A site that combines an exposed β-strand with a helix bearing both aromatic and charged side chains poses a mixed chemical problem: a binder must compete with water for the polar groups while fitting closely around the nonpolar ones. Such a site, on the recombinase RecA from Thermoproteaceae, was the target of an 85-residue minibinder. All complexes were modelled, and all binding outcomes were predicted from them rather than measured.

Target sequence: MELIVAIYNISSVPKMLEIAKITYGFGVRRLALIKVFGAAAQQIGDLFKLAFKMGGEVLVFNDINDAVDVLRPDVIFALGKPEKDARPIEKVEGRVMILVHGADLAFSPRELPQNAVMSYAVKKDVGSTGHLAIALYKLLES

Starting binder sequence: QKKRTFIAEASDDNGHRFLISFDPDSDEDSSLLSDLLDQFASFISGDDDDDEDLSEEEMEEFRELAREFFEVILEEFAKYKRRRR

In the starting model, the binder's second strand paired with the target's Val58 and Val60, while its helices lay against the target helix carrying Phe48 and Phe52. In each round, a script made substitutions in the best design so far, called the working design.

Round 1 introduced Leu19Trp/Asp35Thr/Gln39Tyr, and predicted affinity decreased sharply. The binder's Gln39 had hydrogen-bonded to the backbone of target Ala41, Gln42, Ile44 and Gly45, whereas tyrosine bonded only to Gly45. Trp19 kept the strand pairing and reached target Val70, but the nearby salt bridge from binder Arg17 to target Glu57 disappeared. Thr35 stayed against target Gln42. Either new aromatic residue could have been responsible.

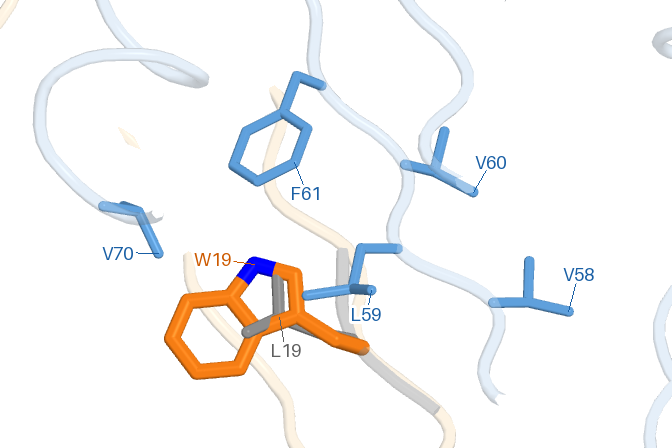
Leu19Trp, with the old side chain in gray, the new one in orange, and target Val58 to Phe61 and Val70 in blue. These views use one predicted model apiece and draw its polar contacts as dashes; the text counts only contacts that most of the models share.

In round 2, Lys3Gln/Asp49Asn/Phe62Asn was predicted to impair binding severely. The binder's Phe62 had rested against target Lys49 and Phe52, and the smaller, polar asparagine retained only Phe52. Gln3 gave up salt bridges to target Asp63 and Asp66, while binder position 49 had no lasting contact in either form. Poorer nonpolar coverage at position 62 was a plausible cause.

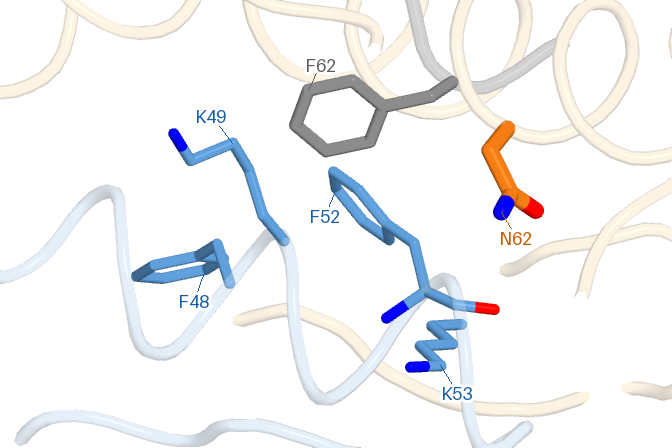
Phe62Asn beside target Phe48, Lys49, Phe52 and Lys53.

Leu19Phe/Glu61Gln, in round 3, left predicted affinity essentially unchanged. Phe19 preserved the backbone pairing and the contacts with target Leu59 and Phe61, and added Val70 without evident benefit. Binder residue 61 only grazed target Phe52, whether acid or amide. The starting sequence remained the working design.

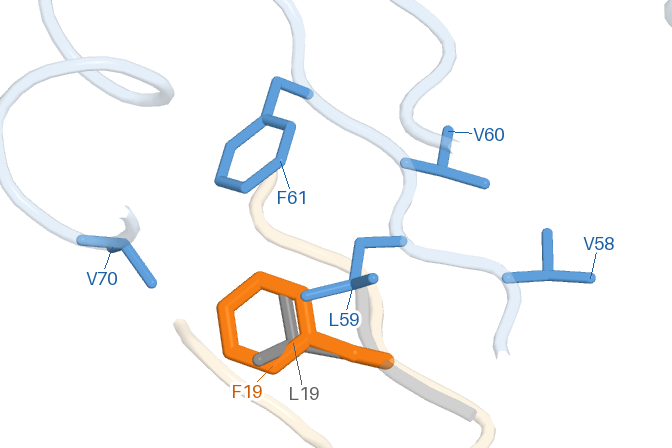
Leu19Phe with target Val58 to Phe61 and Val70.

Round 4 tested Arg17Lys/Leu36Val/Asp51Trp, and the modelled interface was about as good as before. Lys17 kept the backbone bond to target Val58 and met Leu59, but lacked arginine's salt bridge to Glu57. Val36 largely withdrew from target Ile44 and Phe48, and Trp51 stayed against target Lys49 without the salt bridge to Lys53. These losses were tolerated together, but the set was not retained.

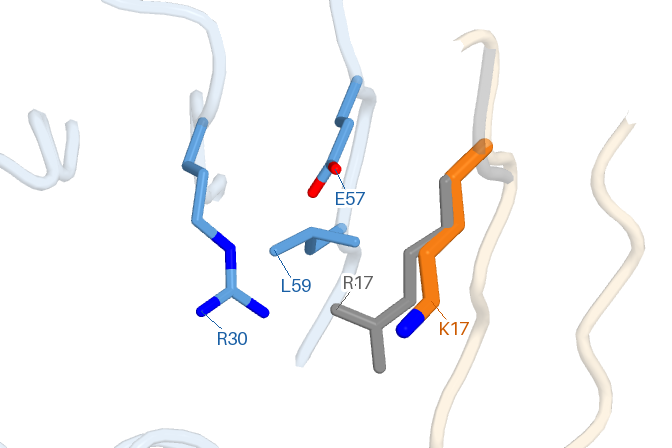
Arg17Lys near target Arg30, Glu57 and Leu59.

With Lys2Arg/His16Asn/Asp35Leu in round 5, the modelled interface improved. Leu35 touched target Ala41 as well as Gln42, replacing a carboxylate with a side chain that is easier to bury. Asn16 still contacted target Phe52, but lost histidine's hydrogen bond to that residue's backbone and its contact with Gly55. Arg2 made no persistent contact. Leu35 offered the simplest explanation, although it was not tested alone. All three substitutions entered the working design.

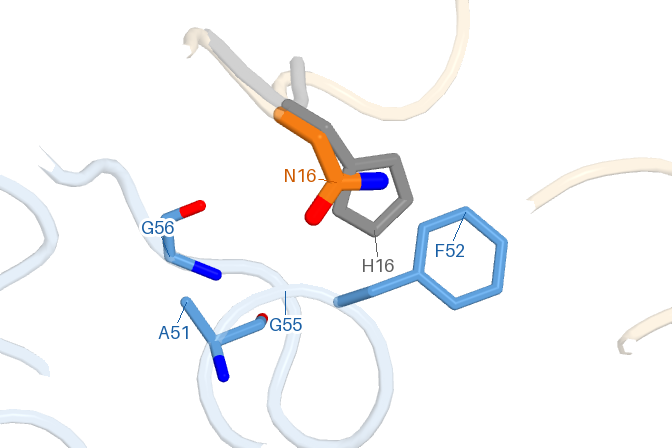
His16Asn beside target Ala51, Phe52, Gly55 and Gly56.

Round 6 brought Lys3Met/Leu36Ala, and predicted affinity decreased. Met3 could not form lysine's salt bridges to target Asp63 and Asp66, and Ala36 lost target Phe48 while scarcely reaching Ile44. Valine had been tolerated at position 36 with similar losses, so alanine may have left too large a cavity, or Met3 may have contributed.

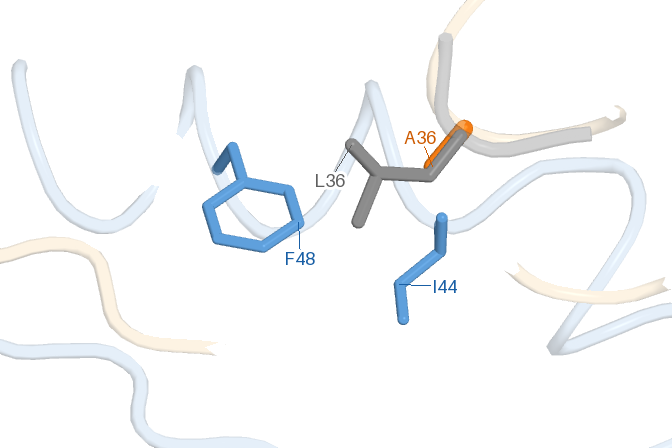
Leu36Ala with target Ile44 and Phe48.

Asn14Gln/Ser26Arg/Asp49Pro, in round 7, had no appreciable effect on predicted binding. Salt bridges appeared between binder Arg26 and target Asp63, and between binder Asp48 and target Lys49, which Pro49 also brushed. Gln14 lost a backbone hydrogen bond with target Arg29. Ion pairs on loops often gain little over hydration, which may explain the result. The working design stayed as it was.

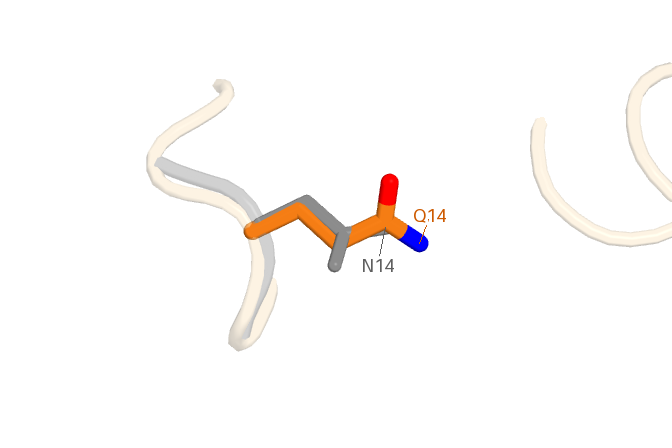
Asn14Gln, with no target residue near enough to be drawn.

In round 8, Lys3Asp/Leu54Val/Phe62Glu was predicted to impair binding greatly. The binder could not be placed reliably, so no new contacts could be read. Previously, Lys3 had paired with target aspartates, Leu54 had touched target Phe52 and Lys53, and Phe62 had covered target Lys49 and Phe52. Charge repulsion at position 3 and a carboxylate in a nonpolar contact at position 62 were both possible causes.

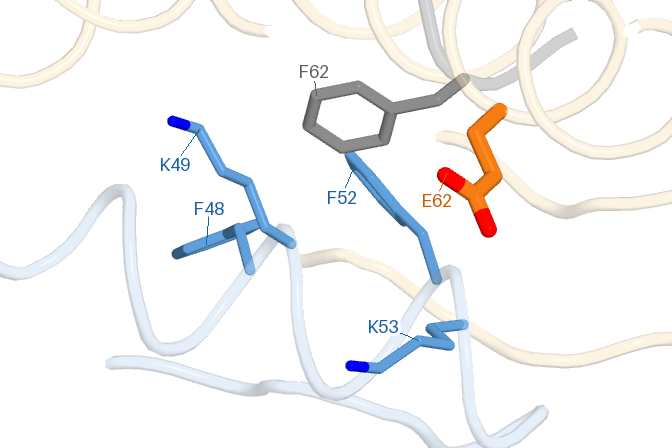
Phe62Glu with target Phe48, Lys49, Phe52 and Lys53.

Round 9 combined Lys3Ala/Leu19Phe/Phe43Ile, and predicted affinity held roughly steady. Ala3 lost the salt bridges, Ile43 lost phenylalanine's contacts with target Gly45 and Lys49, and Phe19 again reached target Val70. Unless that gain masked the losses, binder Lys3 was dispensable, which pointed toward its companion substitutions in rounds 2, 6 and 8. Nothing was carried forward.

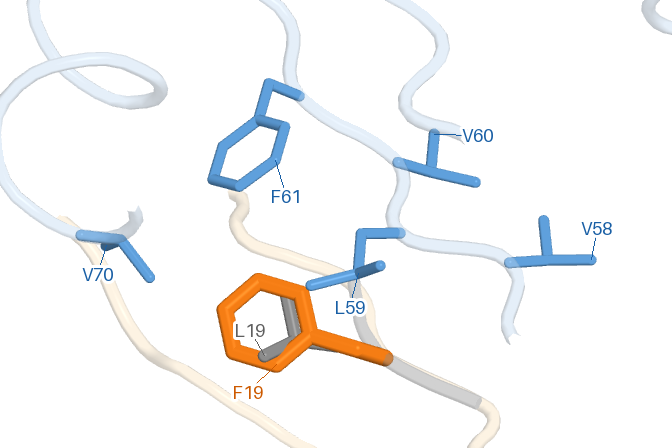
Leu19Phe alongside target Leu59, Phe61 and Val70.

After Leu19Phe/Ser26Arg in round 10, the modelled interface was neither better nor worse. Phe19 added target Val70, while Arg26 only skimmed target Asn62 and Asp63, suggesting that its earlier salt bridge was not a stable feature. The pair was set aside.

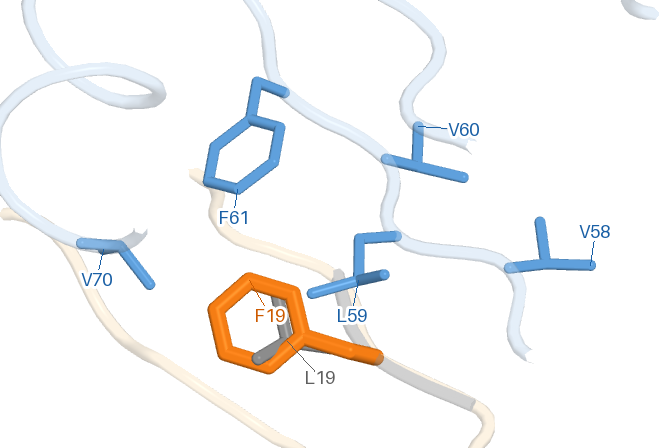
Leu19Phe next to target Val58 to Phe61 and Val70.

Round 11 introduced Gly15Leu/Phe62Leu, and the modelled interface deteriorated markedly. Leu15 lost glycine's backbone hydrogen bond to target Arg29, and its neighbours suffered too: Asn16 left target Phe52, and Arg17 lost its salt bridge to target Glu57. Leu62 still touched target Lys49 and Phe52. A side chain at position 15 may have distorted the strand, although losing the ring at position 62 could also have mattered.

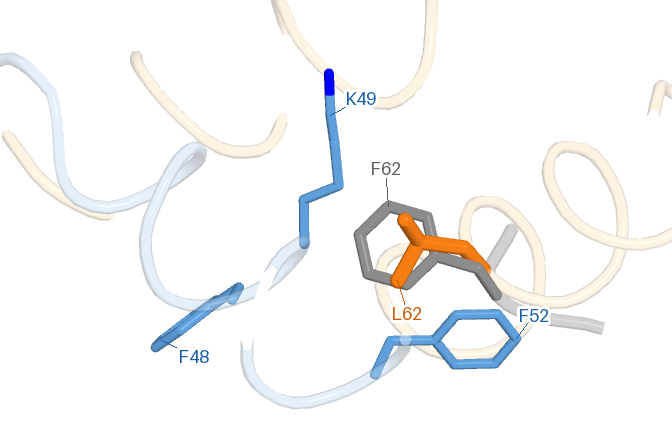
Phe62Leu beside target Phe48, Lys49 and Phe52.

Asp25Ser/Ser26Arg, in round 12, made little difference to predicted affinity. Binder residue 25 had no sustained contact before or after, and Arg26 merely brushed target Asn62. This loop appeared too peripheral for its charge to matter, and neither substitution was kept.

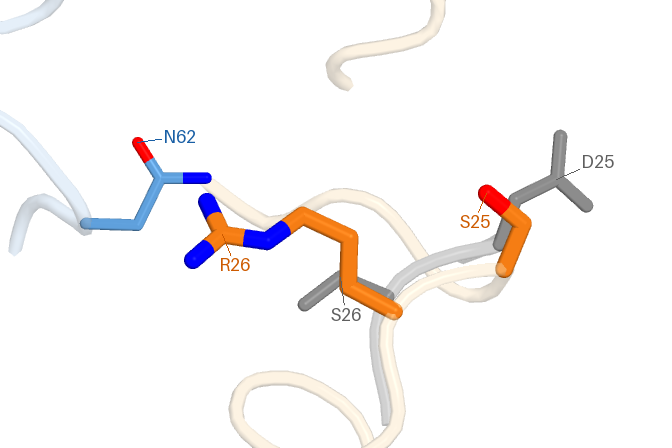
Asp25Ser/Ser26Arg near target Asn62.

In round 13, Phe40Ile/Leu54Phe was predicted to impair binding. Ile40 failed to reach target Phe48 as the aromatic ring had, and binder Leu36 lost target Ile44. Phe54 added target Lys49 to its contacts, while the salt bridge to target Lys53 passed from binder Asp53 to Glu58. Uncovering Phe48 probably outweighed any gain in the loop.

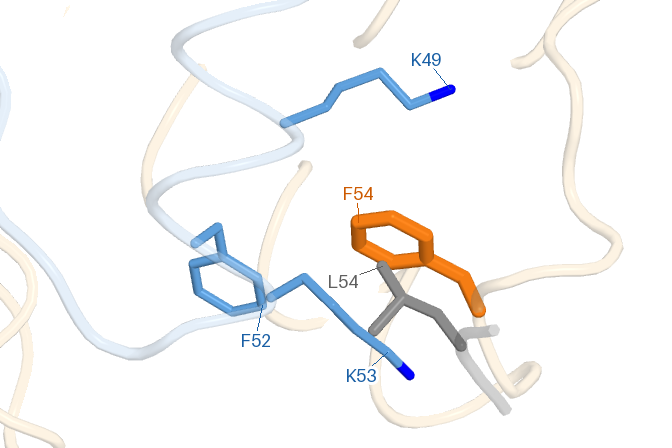
Leu54Phe with target Lys49, Phe52 and Lys53.

Round 14 tested Asn14Trp/Phe18Ile/Phe40Ile, and predicted affinity decreased steeply. Ile18 still touched target Phe48, but Ile40 did not, and the binder's Phe69 also lost contact with it. Trp14 gave up the backbone bond with target Arg29. The result was consistent with a need for the aromatic cluster around Phe48, though the individual effects were not separated.

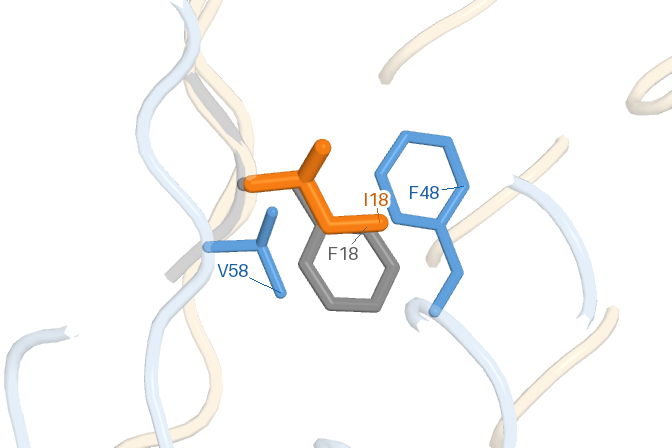
Phe18Ile beside target Phe48 and Val58.

With Asn16Gly/Leu65Val in round 15, the modelled interface deteriorated. Gly16 lost target Phe52 and made only glancing contacts with Arg29, Gly56 and Glu57. Binder residue 65 remained marginal to Phe52, while binder Asp51 and Asp53 lost interactions with the target's lysines. Glycine may have both exposed Phe52 and loosened the strand.

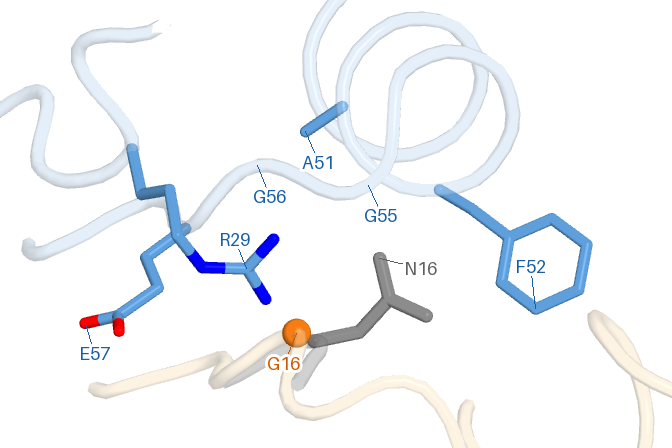
Asn16Gly among target Arg29, Phe52, Gly56 and Glu57.

Leu19Phe/Phe43Glu/Phe69Ala, in round 16, was predicted to impair binding substantially. Ala69 no longer reached target Phe48. Glu43 formed a salt bridge with target Lys49 but lay near the like-charged Asp46. Because Phe19 made its usual contacts and had been tolerated before, the missing ring at position 69, the new charge at position 43, or both were the likely causes.

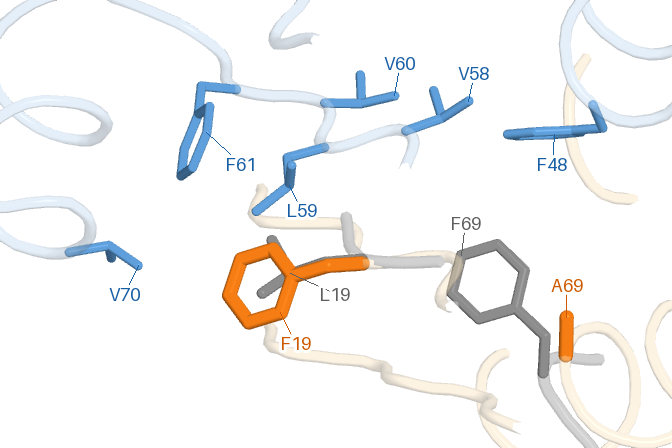
Leu19Phe/Phe69Ala with target Phe48, Val58 to Phe61 and Val70.

Round 17 made Leu19Asp/Ile20Ser, and the modelled interface deteriorated severely. Asp19 preserved the backbone pairing but lost target Phe61, and Ser20 kept only a trace of isoleucine's contact with target Val60. More distant contacts with target Arg29 and Ala41 also lapsed. Strand pairing apparently needed nonpolar side chains beside it, which can shield hydrogen bonds from water.

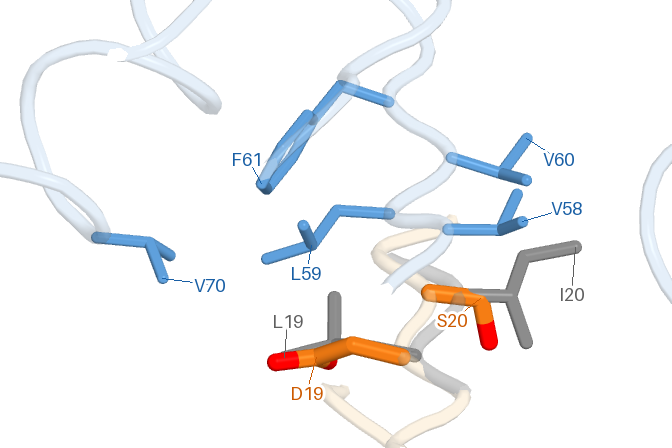
Leu19Asp/Ile20Ser along target Val58 to Phe61, with Val70.

In round 18, Phe22Leu/Asp53Leu increased predicted affinity. Leu53 exchanged a salt bridge to target Lys53 for broader contact across target Lys49, Leu50 and Lys53, plausibly using the lysines' hydrocarbon stems. Leu22 touched the target strand only lightly, but neighbouring Ser21 extended the backbone pairing to target Asn62, which binder Thr5 now also contacted. Either substitution could have supplied the gain, and both joined the working design.

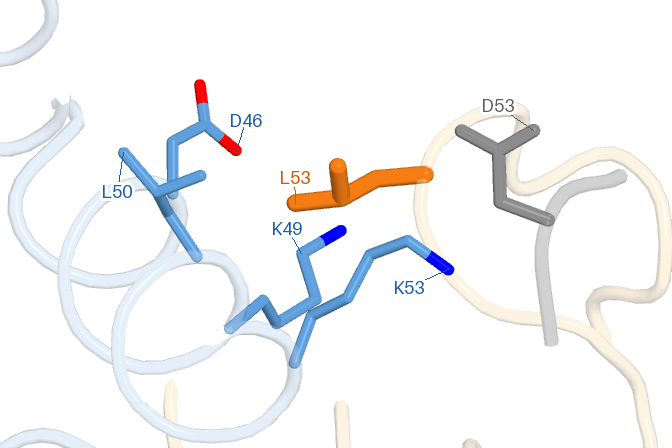
Asp53Leu, with the old binder laid onto the new pose, beside target Asp46, Lys49, Leu50 and Lys53.

Round 19 introduced Leu19Phe/Phe40Thr, and predicted affinity decreased greatly. Thr40 lost target Phe48, and the recently gained contacts of binder Thr5 with target Asn62 and binder Arg17 with target Leu59 vanished. Phe19 again added target Val70. Its tolerance in earlier backgrounds implicated Thr40, in agreement with both rounds containing Phe40Ile.

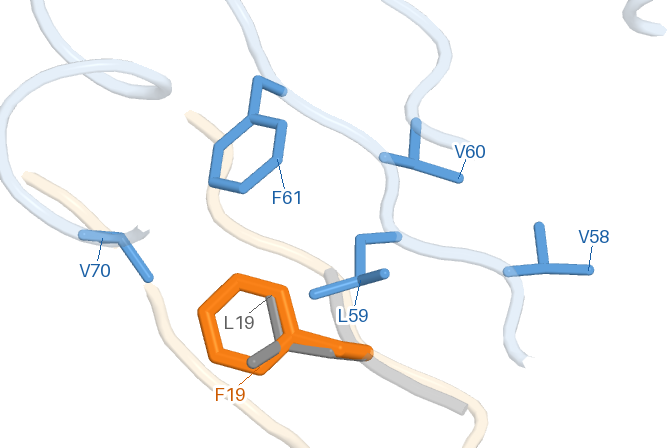
Leu19Phe beside target Val58 to Phe61 and Val70.

The best design overall was that of round 18, carrying Lys2Arg/His16Asn/Phe22Leu/Asp35Leu/Asp53Leu. Its interface was modelled with confidence, and its predicted affinity exceeded that of the starting binder.

Final binder sequence: QRKRTFIAEASDDNGNRFLISLDPDSDEDSSLLSLLLDQFASFISGDDDDDELLSEEEMEEFRELAREFFEVILEEFAKYKRRRR

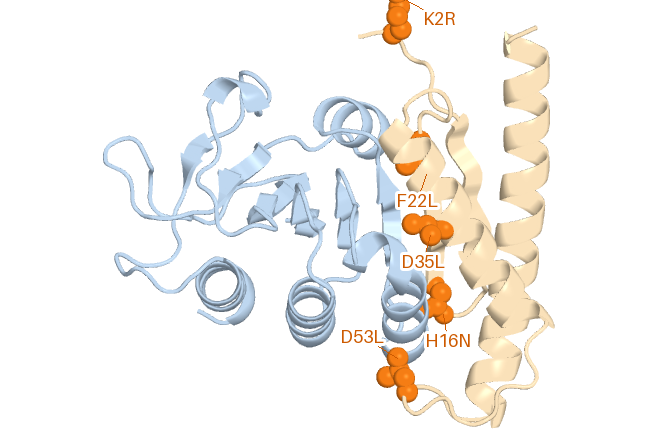
The whole final complex, with the target in pale blue, the binder in pale orange, and side chains that differ from the start as orange spheres.

Although substitutions were always tested in groups, the predictions consistently favored nonpolar cover for the target's Phe48 and Phe52. Binder Phe18, Phe40, Phe62 and Phe69 supplied aromatic rings, supported by leucine at position 36 and asparagine at 16. They also favored a binder strand paired with target Val58, Val60 and Asn62, with glycine at 15, leucine or phenylalanine at 19, and isoleucine at 20. Glutamine at 39 suited the target helix's backbone, and leucines at 35 and 53, which widened the nonpolar contact, each accompanied a predicted gain.

The predictions disfavored designs that shrank the aromatic cluster or made it polar, placed polar residues at binder positions 19 and 20, or carried leucine at 15, glycine at 16, or tryptophan at 19 with tyrosine at 39. Extra salt bridges from the binder's loops brought no evident predicted benefit.